Substitutions in a nanobody against a bacterial NIPSNAP protein

The target was a bacterial NIPSNAP domain-containing protein, or possibly one domain of it: MKAKVVEKVKFAPGKWKEAGALMKNFMEMAQKQGFPPVKIYGFISGGDVVQTLNFVTDWDSLGNMETVMDKMFSDPRMLEMMEKWSNVVESHEVSILKELSPEELGM

The starting nanobody, numbered sequentially rather than by an antibody scheme: QVQLQESGGGLVEAGGSLRLSCLGSGLTDDIRFEGWFRQAPGKEREFVASINWSSGKTNYADSVKGRFTISRDNAKNTVYLQMSSLKPEDTAVYYCAGVDYMFRMVWGQGTQVTVSS

This is the structural model for those sequences.
């Protein structure tokens, strides 16, 4: 089952430089571990426009996603990086989406 | 939601041993990584040890290698930190932490370890 993962991250005020360095490290690790391309979206409008980004990845299956995530969590630095991340974000929300066809909706 | 609760802290003499416990409750099946951090007065919180939930692989800070051992009892949803050859420099509040499959981090409230000389 294909999945689209959307990670909505709101950053703490004044933490952009530290957050940027951490994001670079996460992205390098993700590329080495077989993540699909990460697309980054900002808000042009809406209630979340202030310091909020969406990181979007498309996965061939949940099983492939679990395998890649398990490899990332095998890196001894992961827990340390997550601790630092907790200091620079106000929130980190993750949604896993399935594309639906009109037929699945009775259309 | 996962909740973590530390126990086992206390006062111990240098050279002594202490075992910390971190009991998990709630949706613990989502946890992929667990570990310990510590924070001494006036210092930044630092990494101590970690264990990968599925593989059992461990990692340690250089300052504790050979003296501390992290382990997990899956049946009890409990992570342990066995501390041996304790030094005054190990005095800190020790925090249990976990990271779930969705990159959510959870923390315990901390337990004080005091190592007297």
């Amino acid at each position: 089952m294909k999945a689209k993962v959307v990670e909505k991250v709101k950053f703490a005020p004044g933490k952009w430089k530290e957050a940027g360095a951490l994001m670079k490290n996460f992205m390098e690790m993700a590329q080495k571990q077989g993540f699909p391309p990460v697309k980054i979206y900002g808000f042009i409008s809406g209630g979340d426009v202030v310091q909020t980004l969406n990181f979007v990845t498309d996965w061939d299956s949940l099983g492939n996603m679990e395998t890649v995530m398990d490899k990332m969590f095998s890196d001894p630095r992961m827990l340390e990086m997550m601790e630092k991340w907790s200091n620079v974000v106000e929130s980190h929300e993750v949604s896993i989406l399935k594309e639906l066809s009109p037929e699945e909706l009775g259309m | 939601q996962v909740q973590l609760q530390e126990s086992g802290g206390g006062l111990v003499e240098a050279g002594g041993s202490l075992r910390l416990s971190c009991l998990g409750s709630g949706l613990t099946d989502d946890i992929r990584f667990e570990g310990w951090f510590r924070q001494a007065p006036g210092k930044e919180r630092e990494f101590v040890a970690s264990i990968n939930w599925s593989s059992g692989k461990t990692n340690y800070a250089d300052s504790v290698k050979g003296r501390f051992t992290i382990s997990r009892d899956n049946a009890k949803n409990t992570v342990y930190l066995q501390m041996s050859s304790l030094k005054p420099e190990d005095t800190a509040v020790y925090y249990c932490a976990g990271v779930d499959y969705m990159f959510r981090m959870v923390w315990g409230q901390g337990t004080q370890v005091t190592v007297s000389s």

All structures, and all gains or losses in binding, were computed rather than measured.

Trial 1 made N52T in the binder's CDR2 and F103N in CDR3. N52 had hydrogen-bonded to the backbone of target F73, and F103 had packed against target M69, M72, F73, M78 and M82. The variant was predicted to be a poorer binder than the starting design. It could not be placed reliably on the target, and the effects of the two substitutions could not be separated.

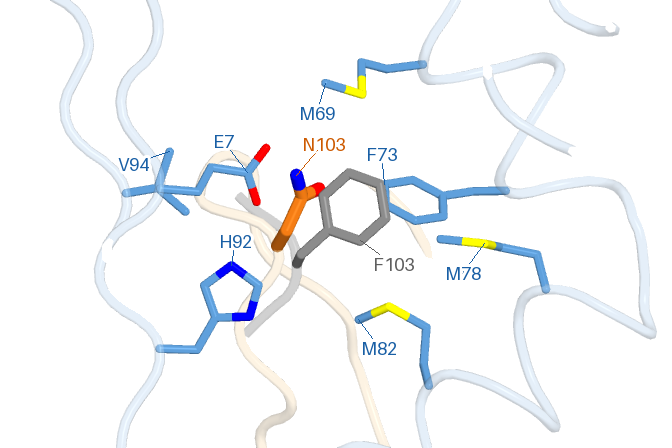
F103N near target M69, F73, M78 and M82, with the old side chain gray, the new one orange and target residues blue. In every panel, a dashed line is a polar contact in that particular model; some don't hold up in repeat predictions, and the text doesn't count them.

Trial 2 made F103N alone, replacing the ring that lay among those methionines and target F73. In its presence, predicted binding was diminished, and again no dependable pose emerged. F103N was therefore enough to do harm, probably because a small polar amide cannot fill a nonpolar pocket.

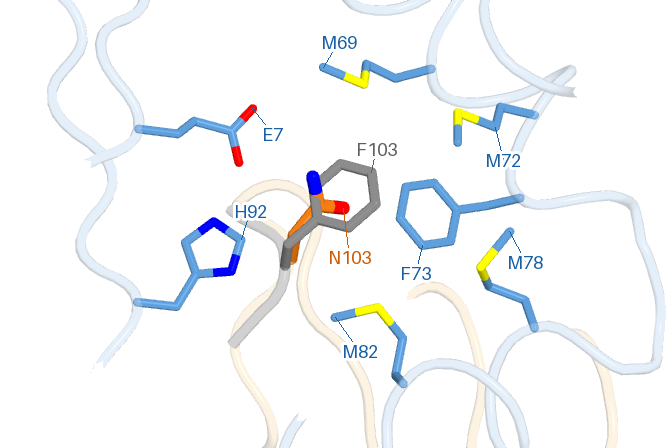
F103N with target M69, M72, F73, M78 and M82.

Trial 3 combined S50N in CDR2 with Y101F in CDR3. S50 had rested against target L79, and Y101 against target M65 and M69. For binding, the pair was predicted to be detrimental. The modelled complex was too uncertain to show whether the larger residue at 50 or the missing hydroxyl at 101 mattered.

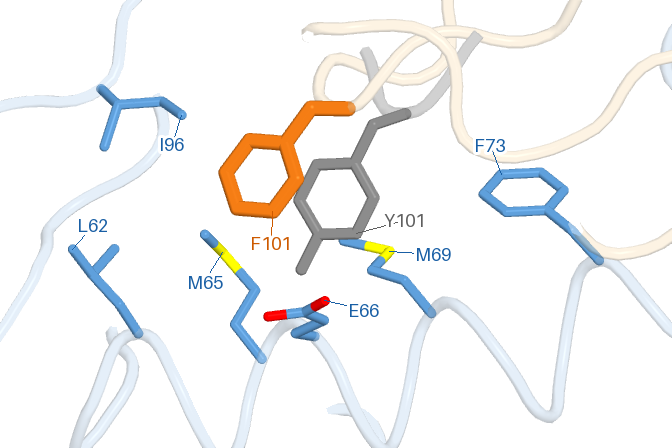
Y101F beside target M65, E66 and M69.

Trial 4 changed the same residues, the serine by target L79 and the tyrosine by target M65 and M69, with S50R and Y101L. This was likely a poorer binder than the starting design, and its placement was also unreliable. A long, charged arginine may have fitted badly beside a leucine, but losing the ring at 101 could equally have contributed.

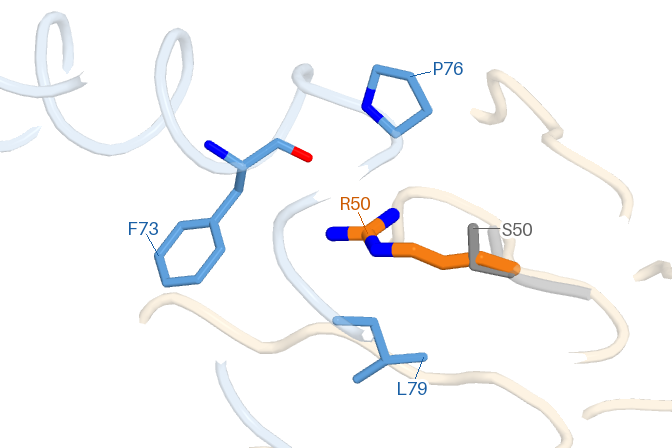
S50R, laid onto the earlier design's pose, with target F73, P76 and L79.

Trial 5 made F103Y, adding a hydroxyl to the binder's ring in the methionine-rich pocket. Predicted binding appeared unaffected. The pose shifted: Y103 kept target M69 and F73 and hydrogen-bonded to target D70, while the binder's Y101 left target M65 and M69. New polar bonds may have offset the lost packing. The starting sequence remained the working design.

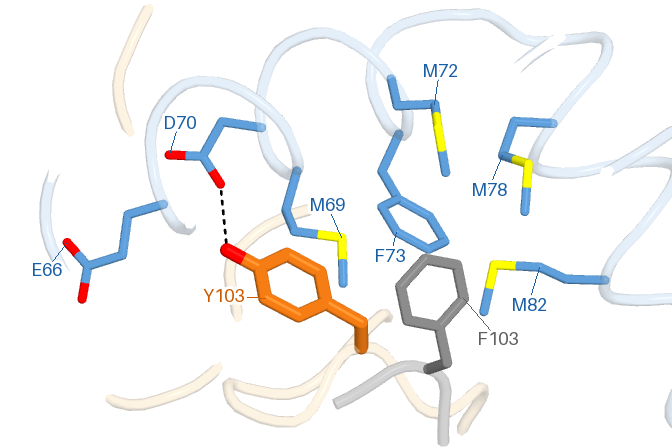
F103Y with target M69, D70 and F73.

Trial 6 made F33A in CDR1, where the phenylalanine had packed against target F73 and M78. The substitution was predicted to be strongly beneficial, and it entered the working design. A33 only grazed target F73 and L79. The binder's S50 gained a hydrogen bond to the backbone of target P76, although Y101 lost target M65. The bulky ring had plausibly kept its neighbors from settling onto the target, so a residue making contacts was not necessarily helping.

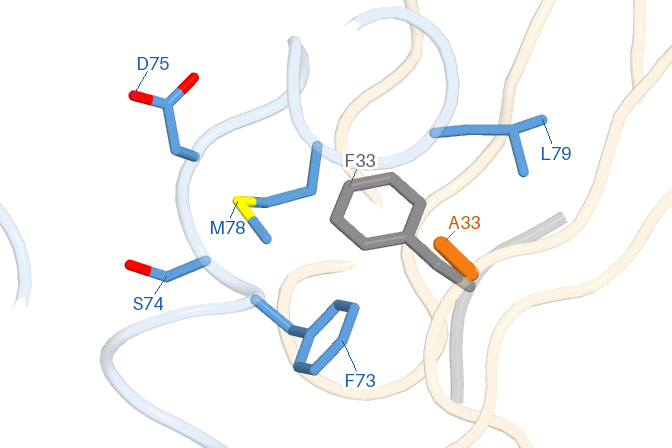
F33A near target F73, M78 and L79.

Trial 7 paired S50N with F103W. The binder's S50 had bonded to the backbone of target P76 and touched L79, while F103 by now reached target F35 as well as its earlier partners. The variant was likely on par with the working design and was not kept. N50 preserved the serine's contacts. W103 retained target M72, F73 and M82, traded F35, M69 and M78 for F26, H92 and V94, and hydrogen-bonded to E7. The pocket seemed able to accept a larger ring, with no net gain for the pair.

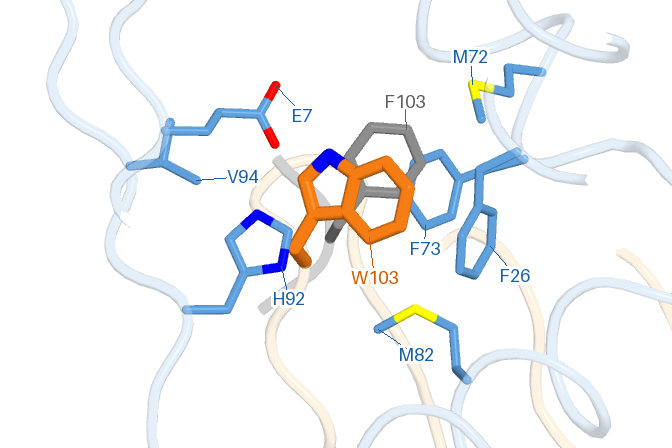
F103W among target E7, F26, F73, M82, H92 and V94.

Trial 8 combined S55D in CDR2 with Y101F. S55 had only brushed target S74, and Y101 had packed against target M69. With both present, predicted binding was enhanced, and both joined the working design. D55 stayed peripheral, whereas F101 lay against target M65, E66 and M69. The binder's R104 gained target H92, and R32 lost its salt bridge to target D70. A less polar ring may have suited the methionines, but neither substitution was isolated, and Y101F had fared differently in trial 3, with another partner and F33 still present.

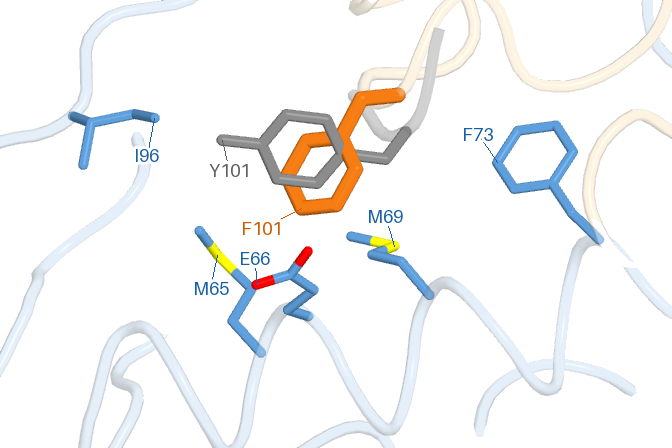
Y101F against target M65, E66 and M69.

Trial 9 made F103N in this background, where the binder's ring touched target F26, F35, M69, M72, F73, M78 and M82. It was predicted to be strongly detrimental. N103 kept only target F73, and the neighboring R104 lost target H92 and V94. Polar bonds gained elsewhere apparently could not compensate for an emptied hydrophobic pocket.

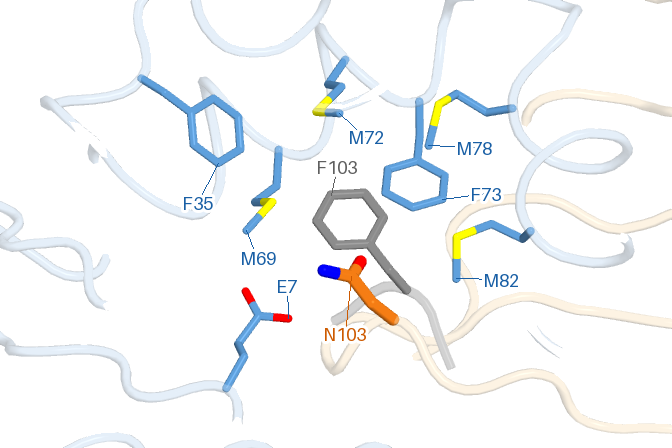
F103N with target F35, M69, M72, F73, M78 and M82.

Trial 10 made D100G in CDR3, at an aspartate that scarcely touched target F73. This was likely a poorer binder than the working design. G100 made only faint contacts, but CDR2 rearranged: S50 lost target P76 and L79, and N52 switched its backbone hydrogen bond from target F73 to D70. The aspartate may have supported a loop shape that flexible glycine could not hold.

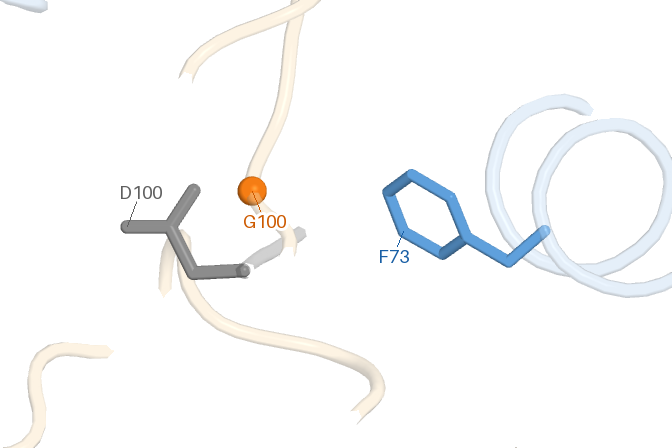
D100G near target F73.

Trial 11 made F103S, putting serine where the binder's ring met the target's methionines and phenylalanines. In its presence, predicted binding was greatly diminished, and no trustworthy pose was found. Like asparagine, serine was probably too small and polar for a site where only aromatic residues had held their ground.

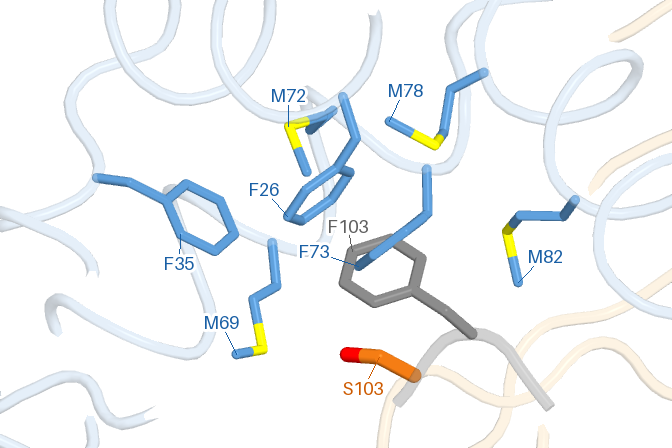
F103S with target F26, F35, M69, M72, F73, M78 and M82.

Trial 12 made S54R and K57V in CDR2. S54 had lightly touched target F73, and K57 had skimmed target S74 and P76. For binding, the pair was predicted to be neutral, and it was not retained. R54 formed salt bridges with target E66 and D70, and V57 packed against target P76. Salt bridges at the rim compete with water, which may explain why they brought no evident gain.

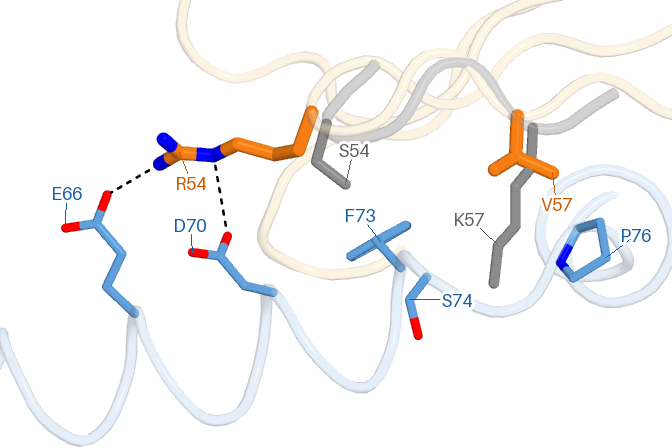
S54R and K57V near target E66, D70, S74 and P76.

Trial 13 made M105Y in CDR3, where methionine had lain along target L79, M82, E83 and S86. The variant was likely a much poorer binder than the working design. Y105 kept all of these but S86, while the binder's F103 lost target F26 and F35, and framework R45 lost its hydrogen bond to target N87. A rigid ring probably fitted this helix less well than flexible methionine and displaced the loop.

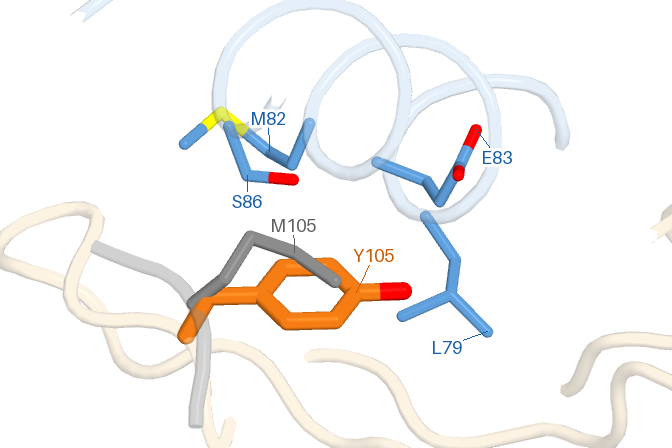
M105Y along target L79, M82, E83 and S86.

Trial 14 made N59V in CDR2, at a residue resting on target P76. Predicted binding appeared unchanged, and the working design stayed as it was. V59 touched the same proline, suggesting that this contact did not depend on the amide.

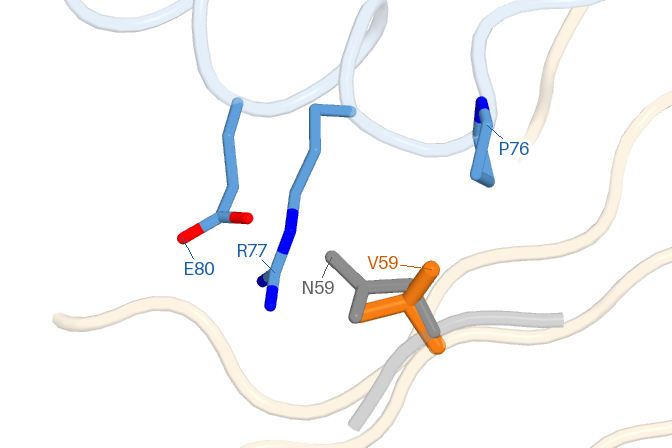
N59V beside target P76, R77 and E80.

Trial 15 made R32Y in CDR1, where arginine had packed against target F73. The substitution was predicted to be strongly detrimental. Y32 itself touched more of the target, adding M69 and D70, but the binder's F103 lost target F26 and R104 lost target H92 and V94. The new ring may have pushed CDR3 out of position.

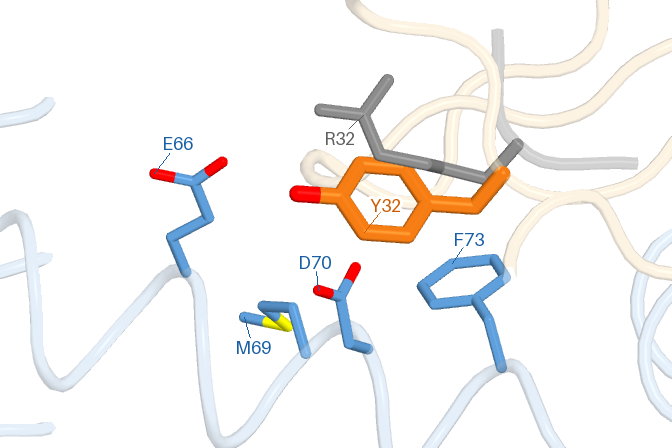
R32Y near target M69, D70 and F73.

Trial 16 combined D55I in CDR2 with M102N in CDR3. D55 had been at the fringe of target S74, and M102 had packed against target E7, M69 and V94. This was likely a poorer binder than the working design. I55 remained marginal, N102 kept only target V94, and the binder's F103 lost target F26 and F35. The contacts pointed toward the loss of methionine's nonpolar reach, though D55I could not be excluded.

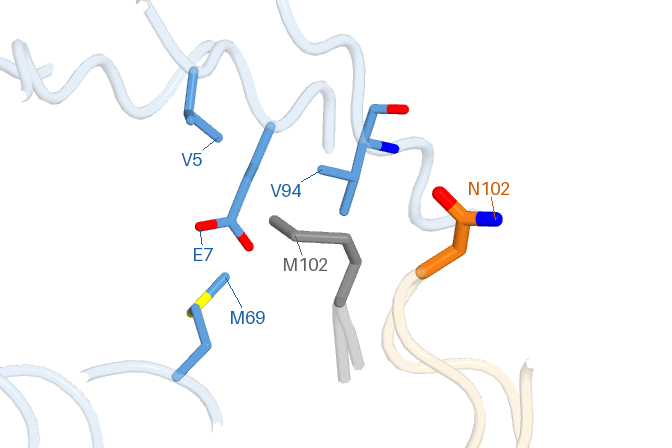
M102N with target V5, E7, M69 and V94.

Trial 17 made M105R, replacing the binder's methionine along target L79, M82, E83 and S86. With arginine there, predicted binding was greatly diminished, and the complex could not be modelled with confidence. Despite the nearby target E83, the site probably needed a nonpolar chain, and tyrosine's result suggested that it had little room for bulk.

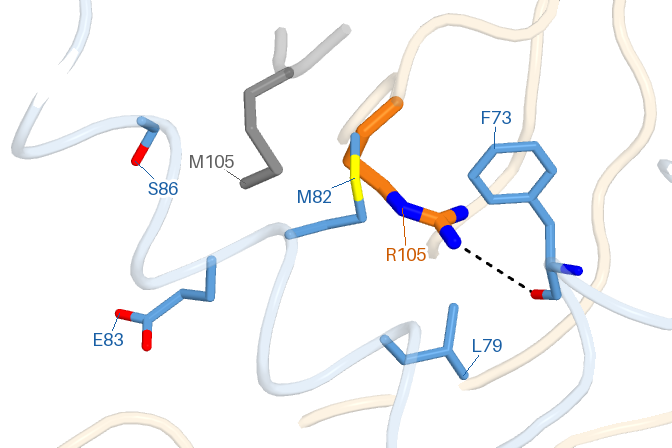
M105R near target L79, M82, E83 and S86.

Trial 18 paired N52T with S54R in CDR2. N52 had hydrogen-bonded to the backbone at target F73 and S74, and S54 had just reached target F73. The combination was predicted to be neutral and was set aside. T52 gave up those bonds and packed against target P76, while R54 again bridged to target E66 and D70. Either the gains and losses cancelled, or neither mattered much.

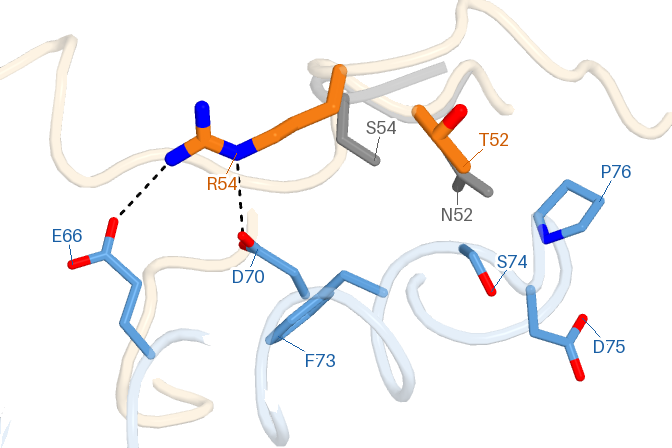
N52T and S54R with target E66, D70, F73, S74 and P76.

Trial 19 made R104N in CDR3, where arginine had lain across the target's strand residues H92 and V94. The variant was likely a poorer binder than the working design. N104 hardly reached target H92, and the binder's F103 again lost target F26 and F35. Arginine's long side chain may have braced the loop against the strand.

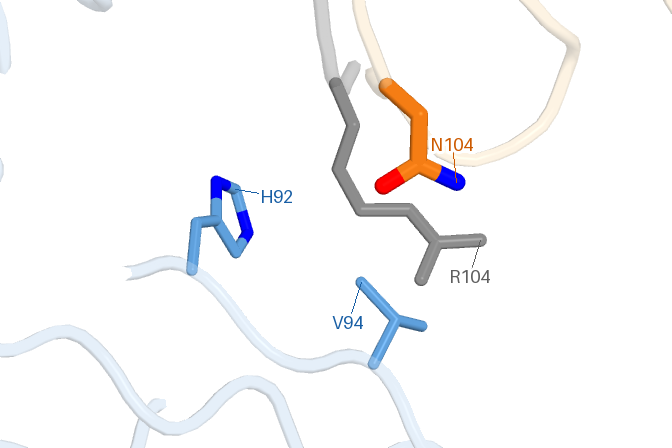
R104N beside target H92 and V94.

The best design overall came from trial 8 and carried F33A, S55D and Y101F. It was predicted to bind far better than the starting nanobody, with moderate confidence in its modelled interface.

Its sequence was: QVQLQESGGGLVEAGGSLRLSCLGSGLTDDIRAEGWFRQAPGKEREFVASINWSDGKTNYADSVKGRFTISRDNAKNTVYLQMSSLKPEDTAVYYCAGVDFMFRMVWGQGTQVTVSS

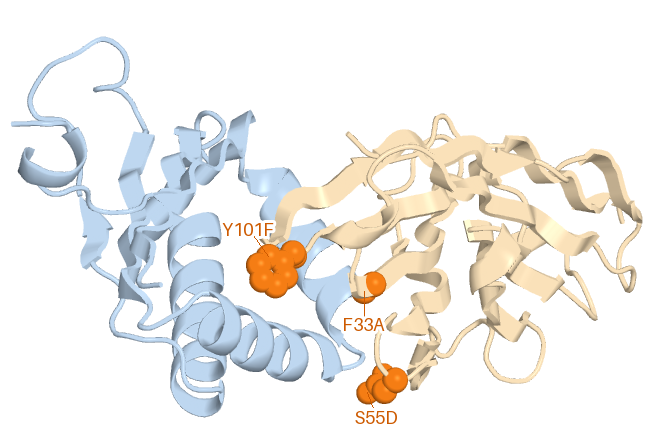
The final complex, with the target pale blue, the binder pale orange and the side chains that differ from the start as orange spheres.

The predictions favored a binder that filled the target's hydrophobic pocket around F73 with an aromatic residue at 103. Phenylalanine served well, tyrosine and tryptophan were tolerated in earlier backgrounds, and small polar residues were not. Around it, they favored methionine at binder position 105 against target L79 and M82, a long arginine at 104 over target H92 and V94, and, less certainly, phenylalanine at 101 and methionine at 102 near target M69. The binder's V99 and framework residues F37, R45, F47 and W107 covered the target helix around L79 to E83 but were never varied.

The predictions also favored a small side chain at binder position 33, and retaining R32 and D100. Extra salt bridges from the rim of CDR2 brought no evident benefit. The substitutions to avoid were a ring at 32, glycine at 100, bulk or charge at 105, and those that drew the binder's F103 away from target F26 and F35 at the far side of the pocket.